Nanobody variants against UPF0102 protein CLV29_0643

The target is UPF0102 protein CLV29_0643, from Actinomycetes: MNRAELGQFGEDVAVRFLQAHGWTVVERNWRCRSGEIDIIARDGGLFVFCEVKARSGAGFGDPLEAVTRAKLQRLRELVGHWLGAYPGPRQVRIDAIAVIAGDDQLLLRHVRGIA

The starting nanobody, numbered sequentially rather than by an antibody scheme: EVQLVESGGRLVRTGGSLRLSCAASGRTSGIFRMGWFRQAPGKEREVVAAISWRSGSASHADFVKGRFTISRDNAKNTVYLQMNSLKPEDTAVYYCAAFRSPPGSNWEYSYWGQGTQVTVSS

Every structure described here is computed, and every effect of a change is a computational estimate rather than a measurement.

Step 1 makes the change S110->V in the binder's CDR3. The serine rests against target F17, and its backbone forms a hydrogen bond with the backbone of target L106. The result is a predicted loss, so the starting design remains the running best. The variant cannot be placed reliably on the target, which leaves no new contacts to explain the result.

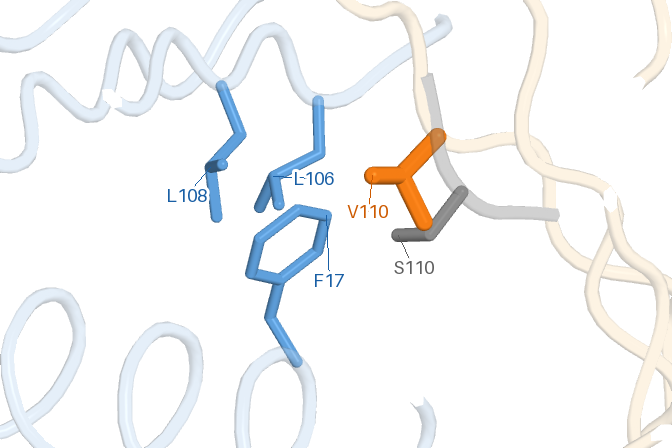
S110->V beside target F17, L106 and L108, with the old side chain in gray, the new one in orange and target residues in blue. Only one of the repeated predictions is pictured each time, with dashes for its possible hydrogen bonds; the discussion ignores those that don't recur across predictions.

Step 2 tries E108->L, also in CDR3. The glutamate lies against target F17, hydrogen-bonds to target H21 and pairs backbone to backbone with target L108, a strand residue. The predicted effect is negative, and the change is dropped. No dependable bound structure emerges. Leucine cannot make the side-chain bond to H21, and its added hydrophobicity apparently does not compensate.

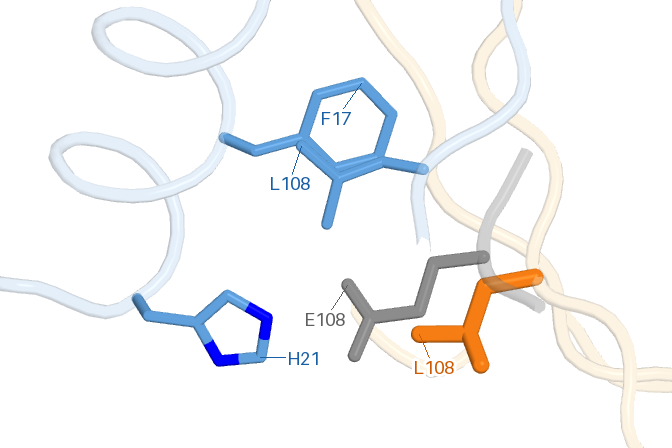
E108->L overlaid on the earlier design's pose, with target F17, H21 and L108.

Step 3 introduces F99->L in CDR3, where the phenylalanine ring covers F17 and A20 on a target helix. This brings a predicted loss, and F99 stays. The variant's position on the target is uncertain, but a smaller, nonaromatic side chain plausibly covers this hydrophobic patch less well.

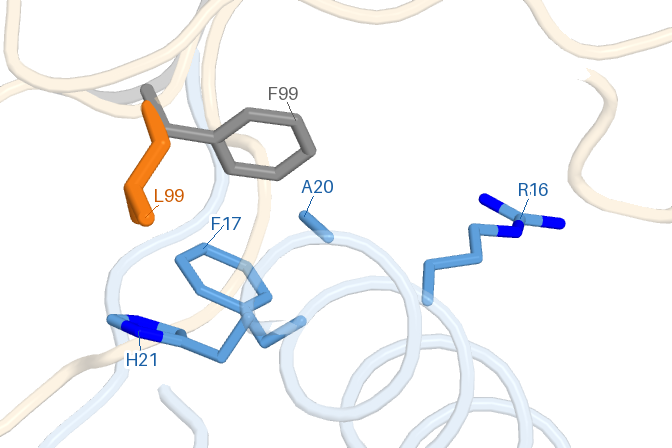
F99->L set onto the earlier design's pose, near target R16, F17, A20 and H21.

Step 4 combines F99->W, E108->W and Y109->V in CDR3. Binder F99 touches target F17 and A20, E108 meets target F17, H21 and L108, and Y109 lies over target Q105 and L107. Together they have a negative predicted effect, and none is kept. The complex is too uncertain to show new contacts. Two tryptophans might crowd each other around F17, or valine might cover too little of L107, but the changes cannot be judged separately.

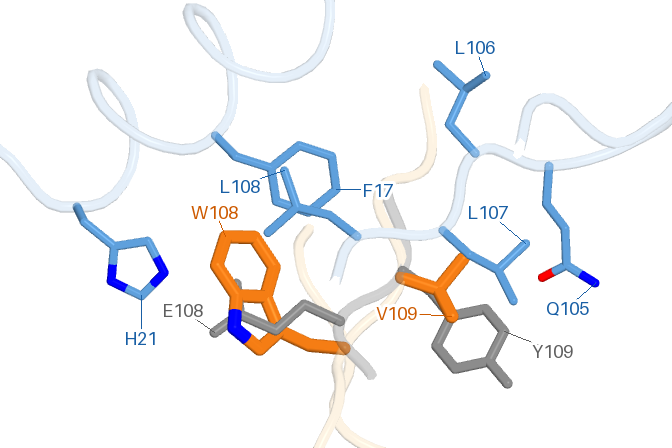
E108->W and Y109->V on the earlier design's pose, with target F17, H21 and Q105 to L108.

Step 5 tries E108->T, replacing the CDR3 glutamate that contacts target F17, H21 and the backbone of target L108. The outcome is a predicted gain, and this variant becomes the running best. Threonine keeps the F17 contact and the backbone pairing but gives up the bond to H21. Elsewhere, binder S110 no longer touches F17, and the binder's framework E44 is no longer near the like charge of target D12. Threonine branches at its beta carbon, a shape that favors an extended backbone, so it may suit pairing with the target strand better than glutamate or leucine. Reduced charge repulsion may also contribute.

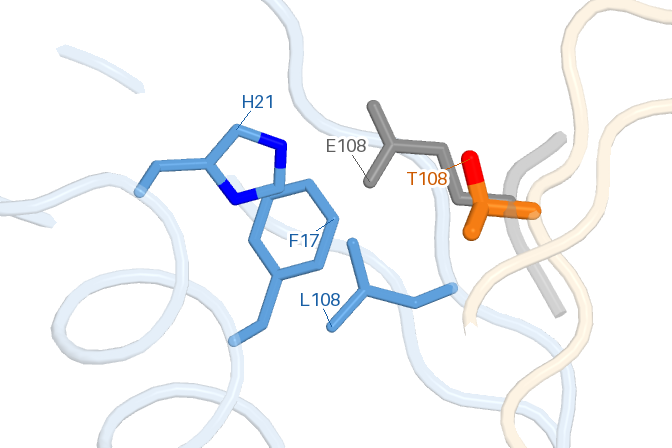
E108->T with target F17, H21 and L108.

Step 6 moves to CDR2 with A50->V. The alanine's methyl group sits against target A20 on the helix. A large predicted loss follows, and alanine is retained. There is no trustworthy model of the bound variant. The likely trouble is space, since the helix may pass too close to admit a branched side chain.

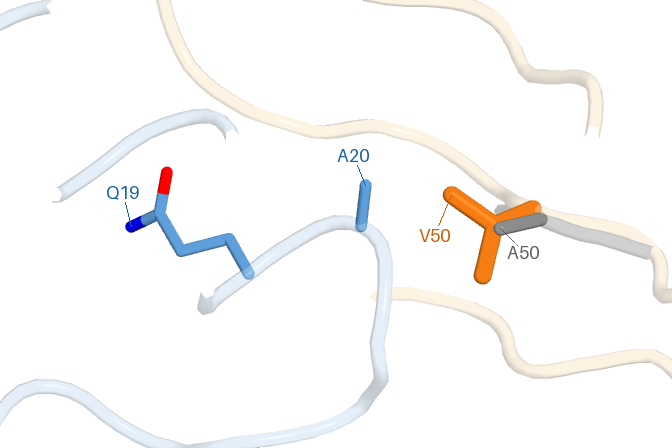
A50->V next to target Q19 and A20.

Step 7 makes N106->F in CDR3, where the asparagine leans on R109 in a target strand. The predicted effect is strongly negative, so the running best stands. The variant has no well-defined placement. A bulky ring may fit poorly beside the arginine, or the loop may need a backbone shape that asparagine adopts more easily.

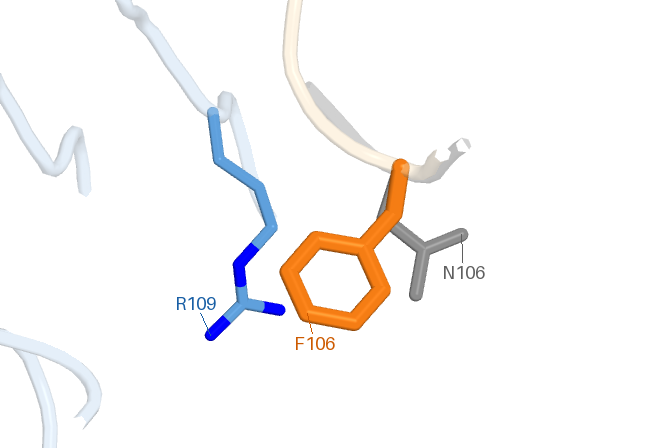
N106->F beside target R109.

Step 8 tests S59->A in CDR2. The serine only grazes target A20 and G22. The change produces a large predicted loss and is discarded. The complex is no longer modelled with confidence, and such faint original contacts do not explain an effect of this size.

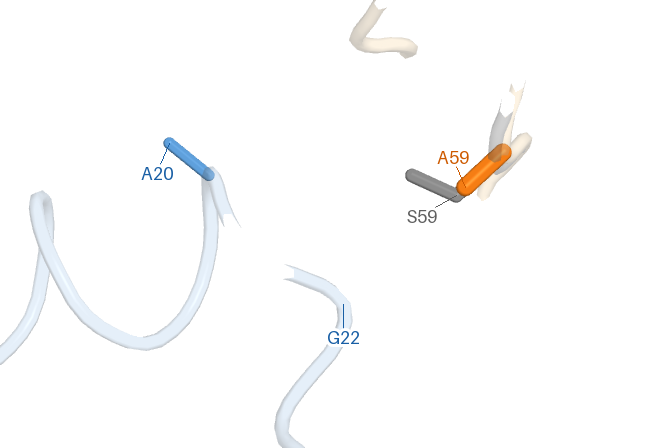
S59->A superimposed on the earlier design's pose, with target A20 and G22.

Step 9 makes W107->V in CDR3. The tryptophan spreads across the target's strand residues A98, I100, L107, L108 and R109. The predicted loss is large, and W107 stays. Although no reliable new contacts are available, valine is probably far too small to cover the broad, mostly hydrophobic surface under the indole ring.

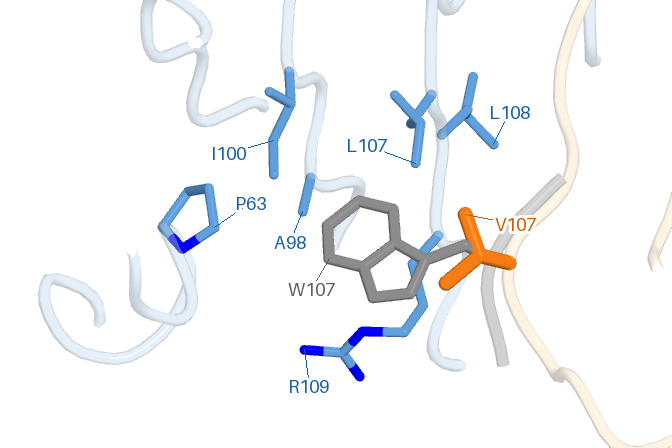
W107->V on the earlier design's pose, among target P63, A98, I100 and L107 to R109.

Step 10 applies S110->V to the running best, which carries T108. Here the CDR3 serine's contact is its backbone hydrogen bond with target L106. The predicted effect is strongly positive, and V110 is carried forward. Valine preserves that bond and adds side-chain packing against L106. In the binder's framework, R45 gains a backbone hydrogen bond to target R16, while F37 loses touch with target A20. A hydrophobic, beta-branched residue probably both supports the strand pairing and covers the leucine. The same change gives a predicted loss in step 1, where the only difference is glutamate at binder position 108, so its value appears to depend on that neighbor.

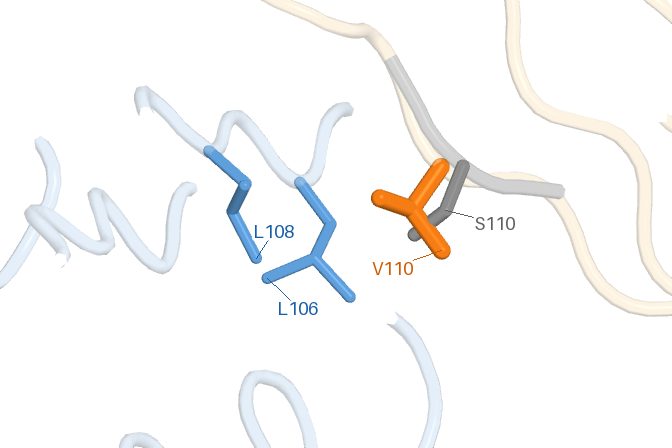
S110->V with target L106 and L108.

Step 11 combines S59->W in CDR2 with W107->E and T108->D in CDR3. Binder S59 brushes target A20 and G22, W107 covers the target strands around I100 and L107, and T108 meets target F17 and the backbone of target L108. The set gives a large predicted loss and is not kept. No bound arrangement is convincing. Placing carboxylates against hydrophobic surface is a likely cost, though the bulk at position 59 could matter too.

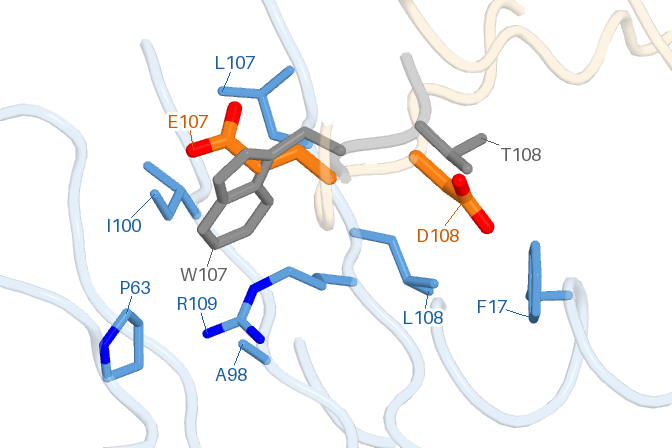
W107->E and T108->D overlaid on the earlier design's pose, with target residues including F17, A98, I100 and L107 to R109.

Step 12 tries A50->L at the CDR2 alanine that touches target A20. Its predicted effect is strongly negative, leaving the running best as it is. The variant's contacts cannot be established, but the results for valine and leucine together suggest room for only a small side chain here.

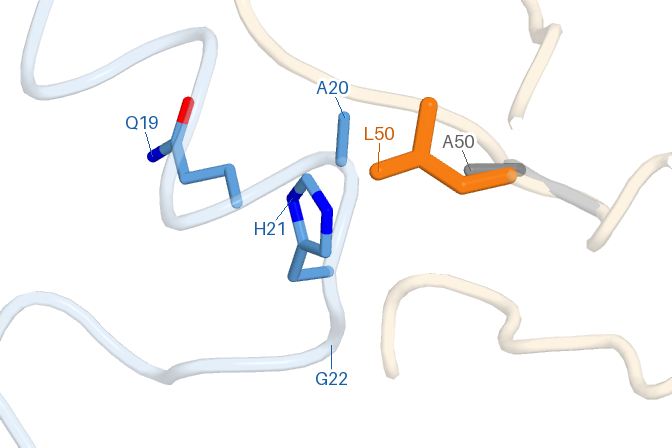
A50->L placed on the earlier design's pose, beside target Q19, A20, H21 and G22.

Step 13 changes a run of CDR3 residues with T108->V, Y109->W and V110->I. Binder T108 touches target F17 and pairs with target L108, Y109 lies on target Q105 and L107, and V110 both touches and pairs with target L106. A predicted gain results, and all three enter the running best. V108 keeps the threonine's contacts. W109 keeps the tyrosine's packing and adds a hydrogen bond to Q105, while I110 holds on to L106 and also reaches target L108. The segment seems to bury more hydrophobic surface with its backbone pairing intact, although no single change can take the credit.

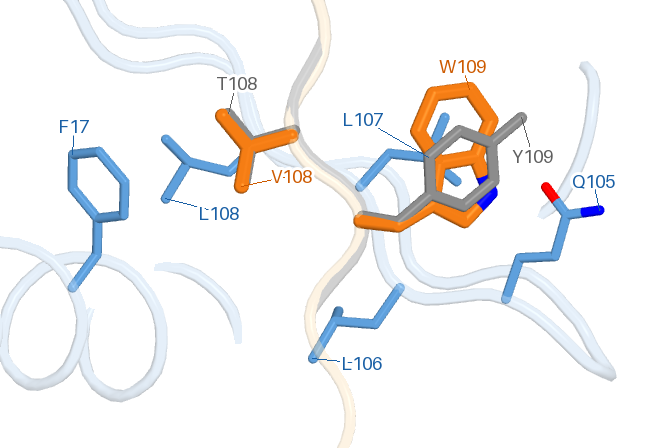
T108->V and Y109->W with target F17 and Q105 to L108.

Step 14 turns to CDR1 with R33->F. The arginine lies along target A20 and H21 and hydrogen-bonds to the backbone of A20. This causes a large predicted loss, and R33 is retained. How the variant would sit on the target is unclear. Phenylalanine has no side-chain donor, so it may leave a backbone carbonyl near the end of the helix without a partner.

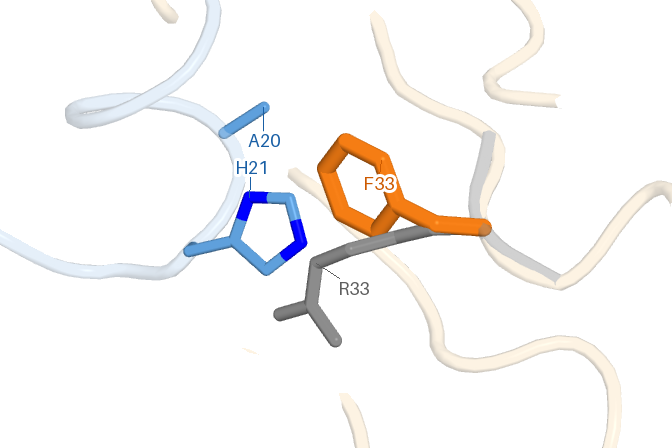
R33->F set onto the earlier design's pose, with target A20 and H21.

Step 15 makes I110->Y in CDR3. The isoleucine lies against target L106 and L108 and pairs with the backbone of L106. The predicted loss is large, so I110 stays. Tyrosine keeps those contacts, reaches target V13 and hydrogen-bonds to target R16. Around it, binder W112 moves from R16 to L106, and binder R45 comes up against R16, bringing two positive charges together. The longer ring probably disturbs the framework's fit around that arginine, and it also lacks the beta branch of valine and isoleucine.

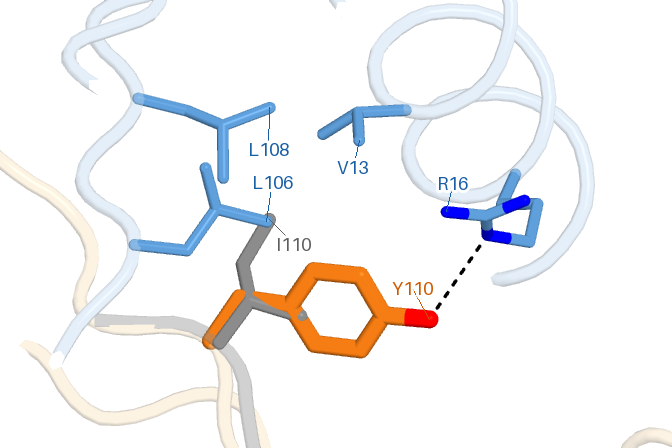
I110->Y with target V13, R16, L106 and L108.

Step 16 spans all three CDRs with R33->Q, S59->R and F99->Y. Binder R33 bonds to the backbone of target A20 and touches A20 and H21, S59 skims target A20 and G22, and F99 covers target F17 and A20. The combined predicted effect is strongly negative, and all three are dropped. In the model, Q33 keeps the bond to A20 and both touches and hydrogen-bonds to H21, though it no longer packs against A20. R59 also bonds to the A20 backbone and rests on G22, and Y99 keeps the phenylalanine's contacts. These contacts do not explain the loss, and they show that added hydrogen bonds need not improve a prediction.

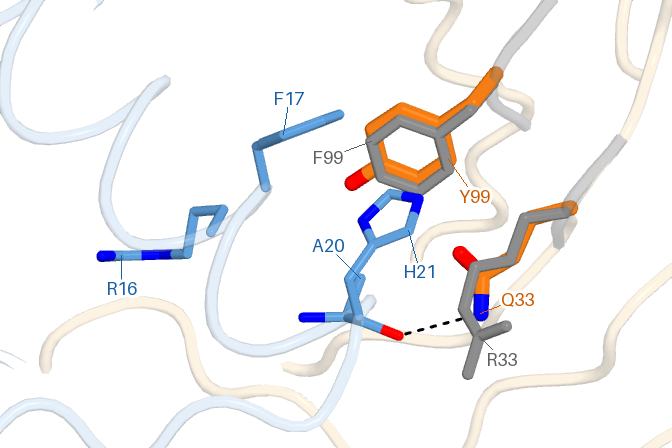
R33->Q and F99->Y near target R16, F17, A20 and H21.

Step 17 tries I110->Q at the CDR3 isoleucine that covers target L106 and L108. A large predicted loss follows, and the running best is unchanged. The variant has no dependable bound structure, but a flexible, polar amide is probably a poor partner for two leucines.

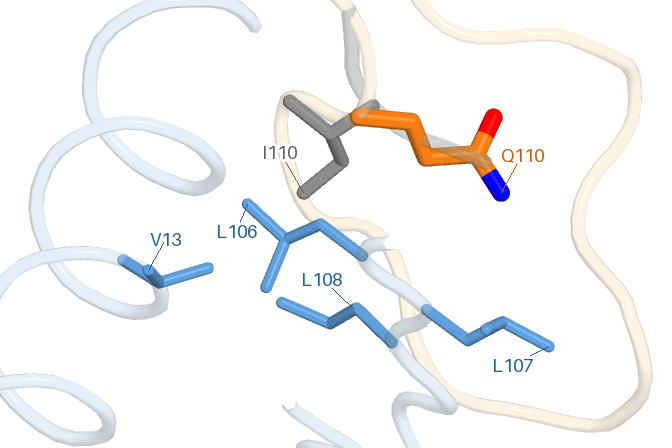
I110->Q overlaid on the earlier design's pose, with target V13 and L106 to L108.

Step 18 makes W107->Y in CDR3, where the tryptophan touches target A98, I100, L107, L108 and R109. The predicted effect is negative, and W107 is kept. Tyrosine no longer reaches A98 but holds the other contacts. A single ring seems to cover most of this surface, which would explain a milder loss than with valine.

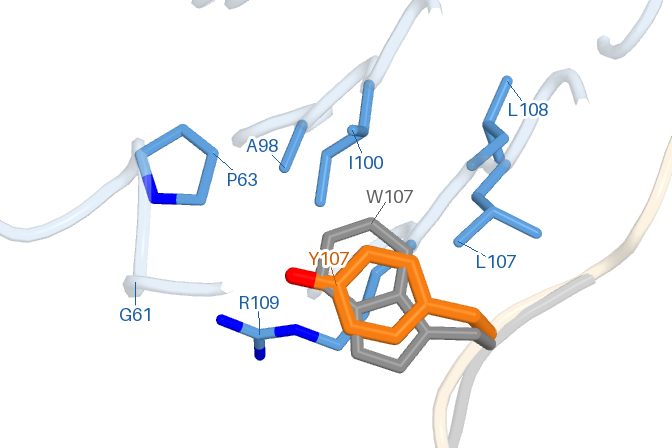
W107->Y among target G61, P63, A98, I100 and L107 to R109.

The best design overall is the one from step 13, which carries E108->V, Y109->W and S110->I and shows a large predicted gain over the start: EVQLVESGGRLVRTGGSLRLSCAASGRTSGIFRMGWFRQAPGKEREVVAAISWRSGSASHADFVKGRFTISRDNAKNTVYLQMNSLKPEDTAVYYCAAFRSPPGSNWVWIYWGQGTQVTVSS

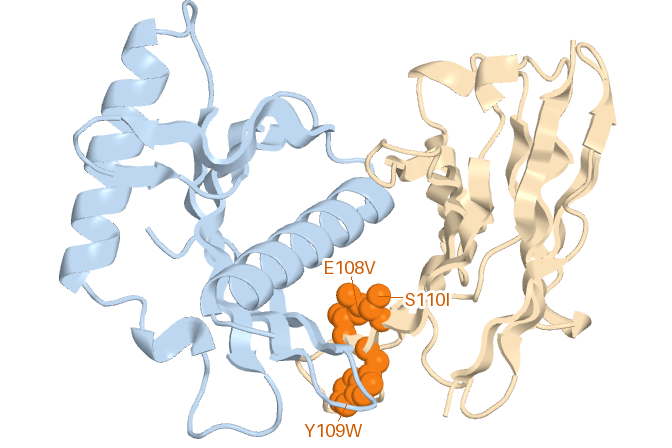
The whole final complex, with the target in pale blue, the binder in pale orange and the side chains that differ from the start as orange spheres.

Against this target, the predictions favor a CDR3 that pairs its backbone with target L106 and L108 and covers the nearby hydrophobic surface. That means beta-branched residues at binder positions 108 (threonine or valine) and 110 (valine or isoleucine), with the gain at 110 appearing only once E108 is replaced. Tryptophan is preferred at binder 107, across the target strands, and the favored designs keep an aromatic residue at 109, over target Q105 and L107. Along the target helix, they favor binder F99 on F17 and A20, a small A50 beside A20, and R33 bonding to the A20 backbone. They disfavor added bulk at binder 50 and 106, smaller side chains at 99 and 107, phenylalanine at 33, leucine at 108, and tyrosine or glutamine at 110. Binder S59 is also best left alone, although its contacts do not show why.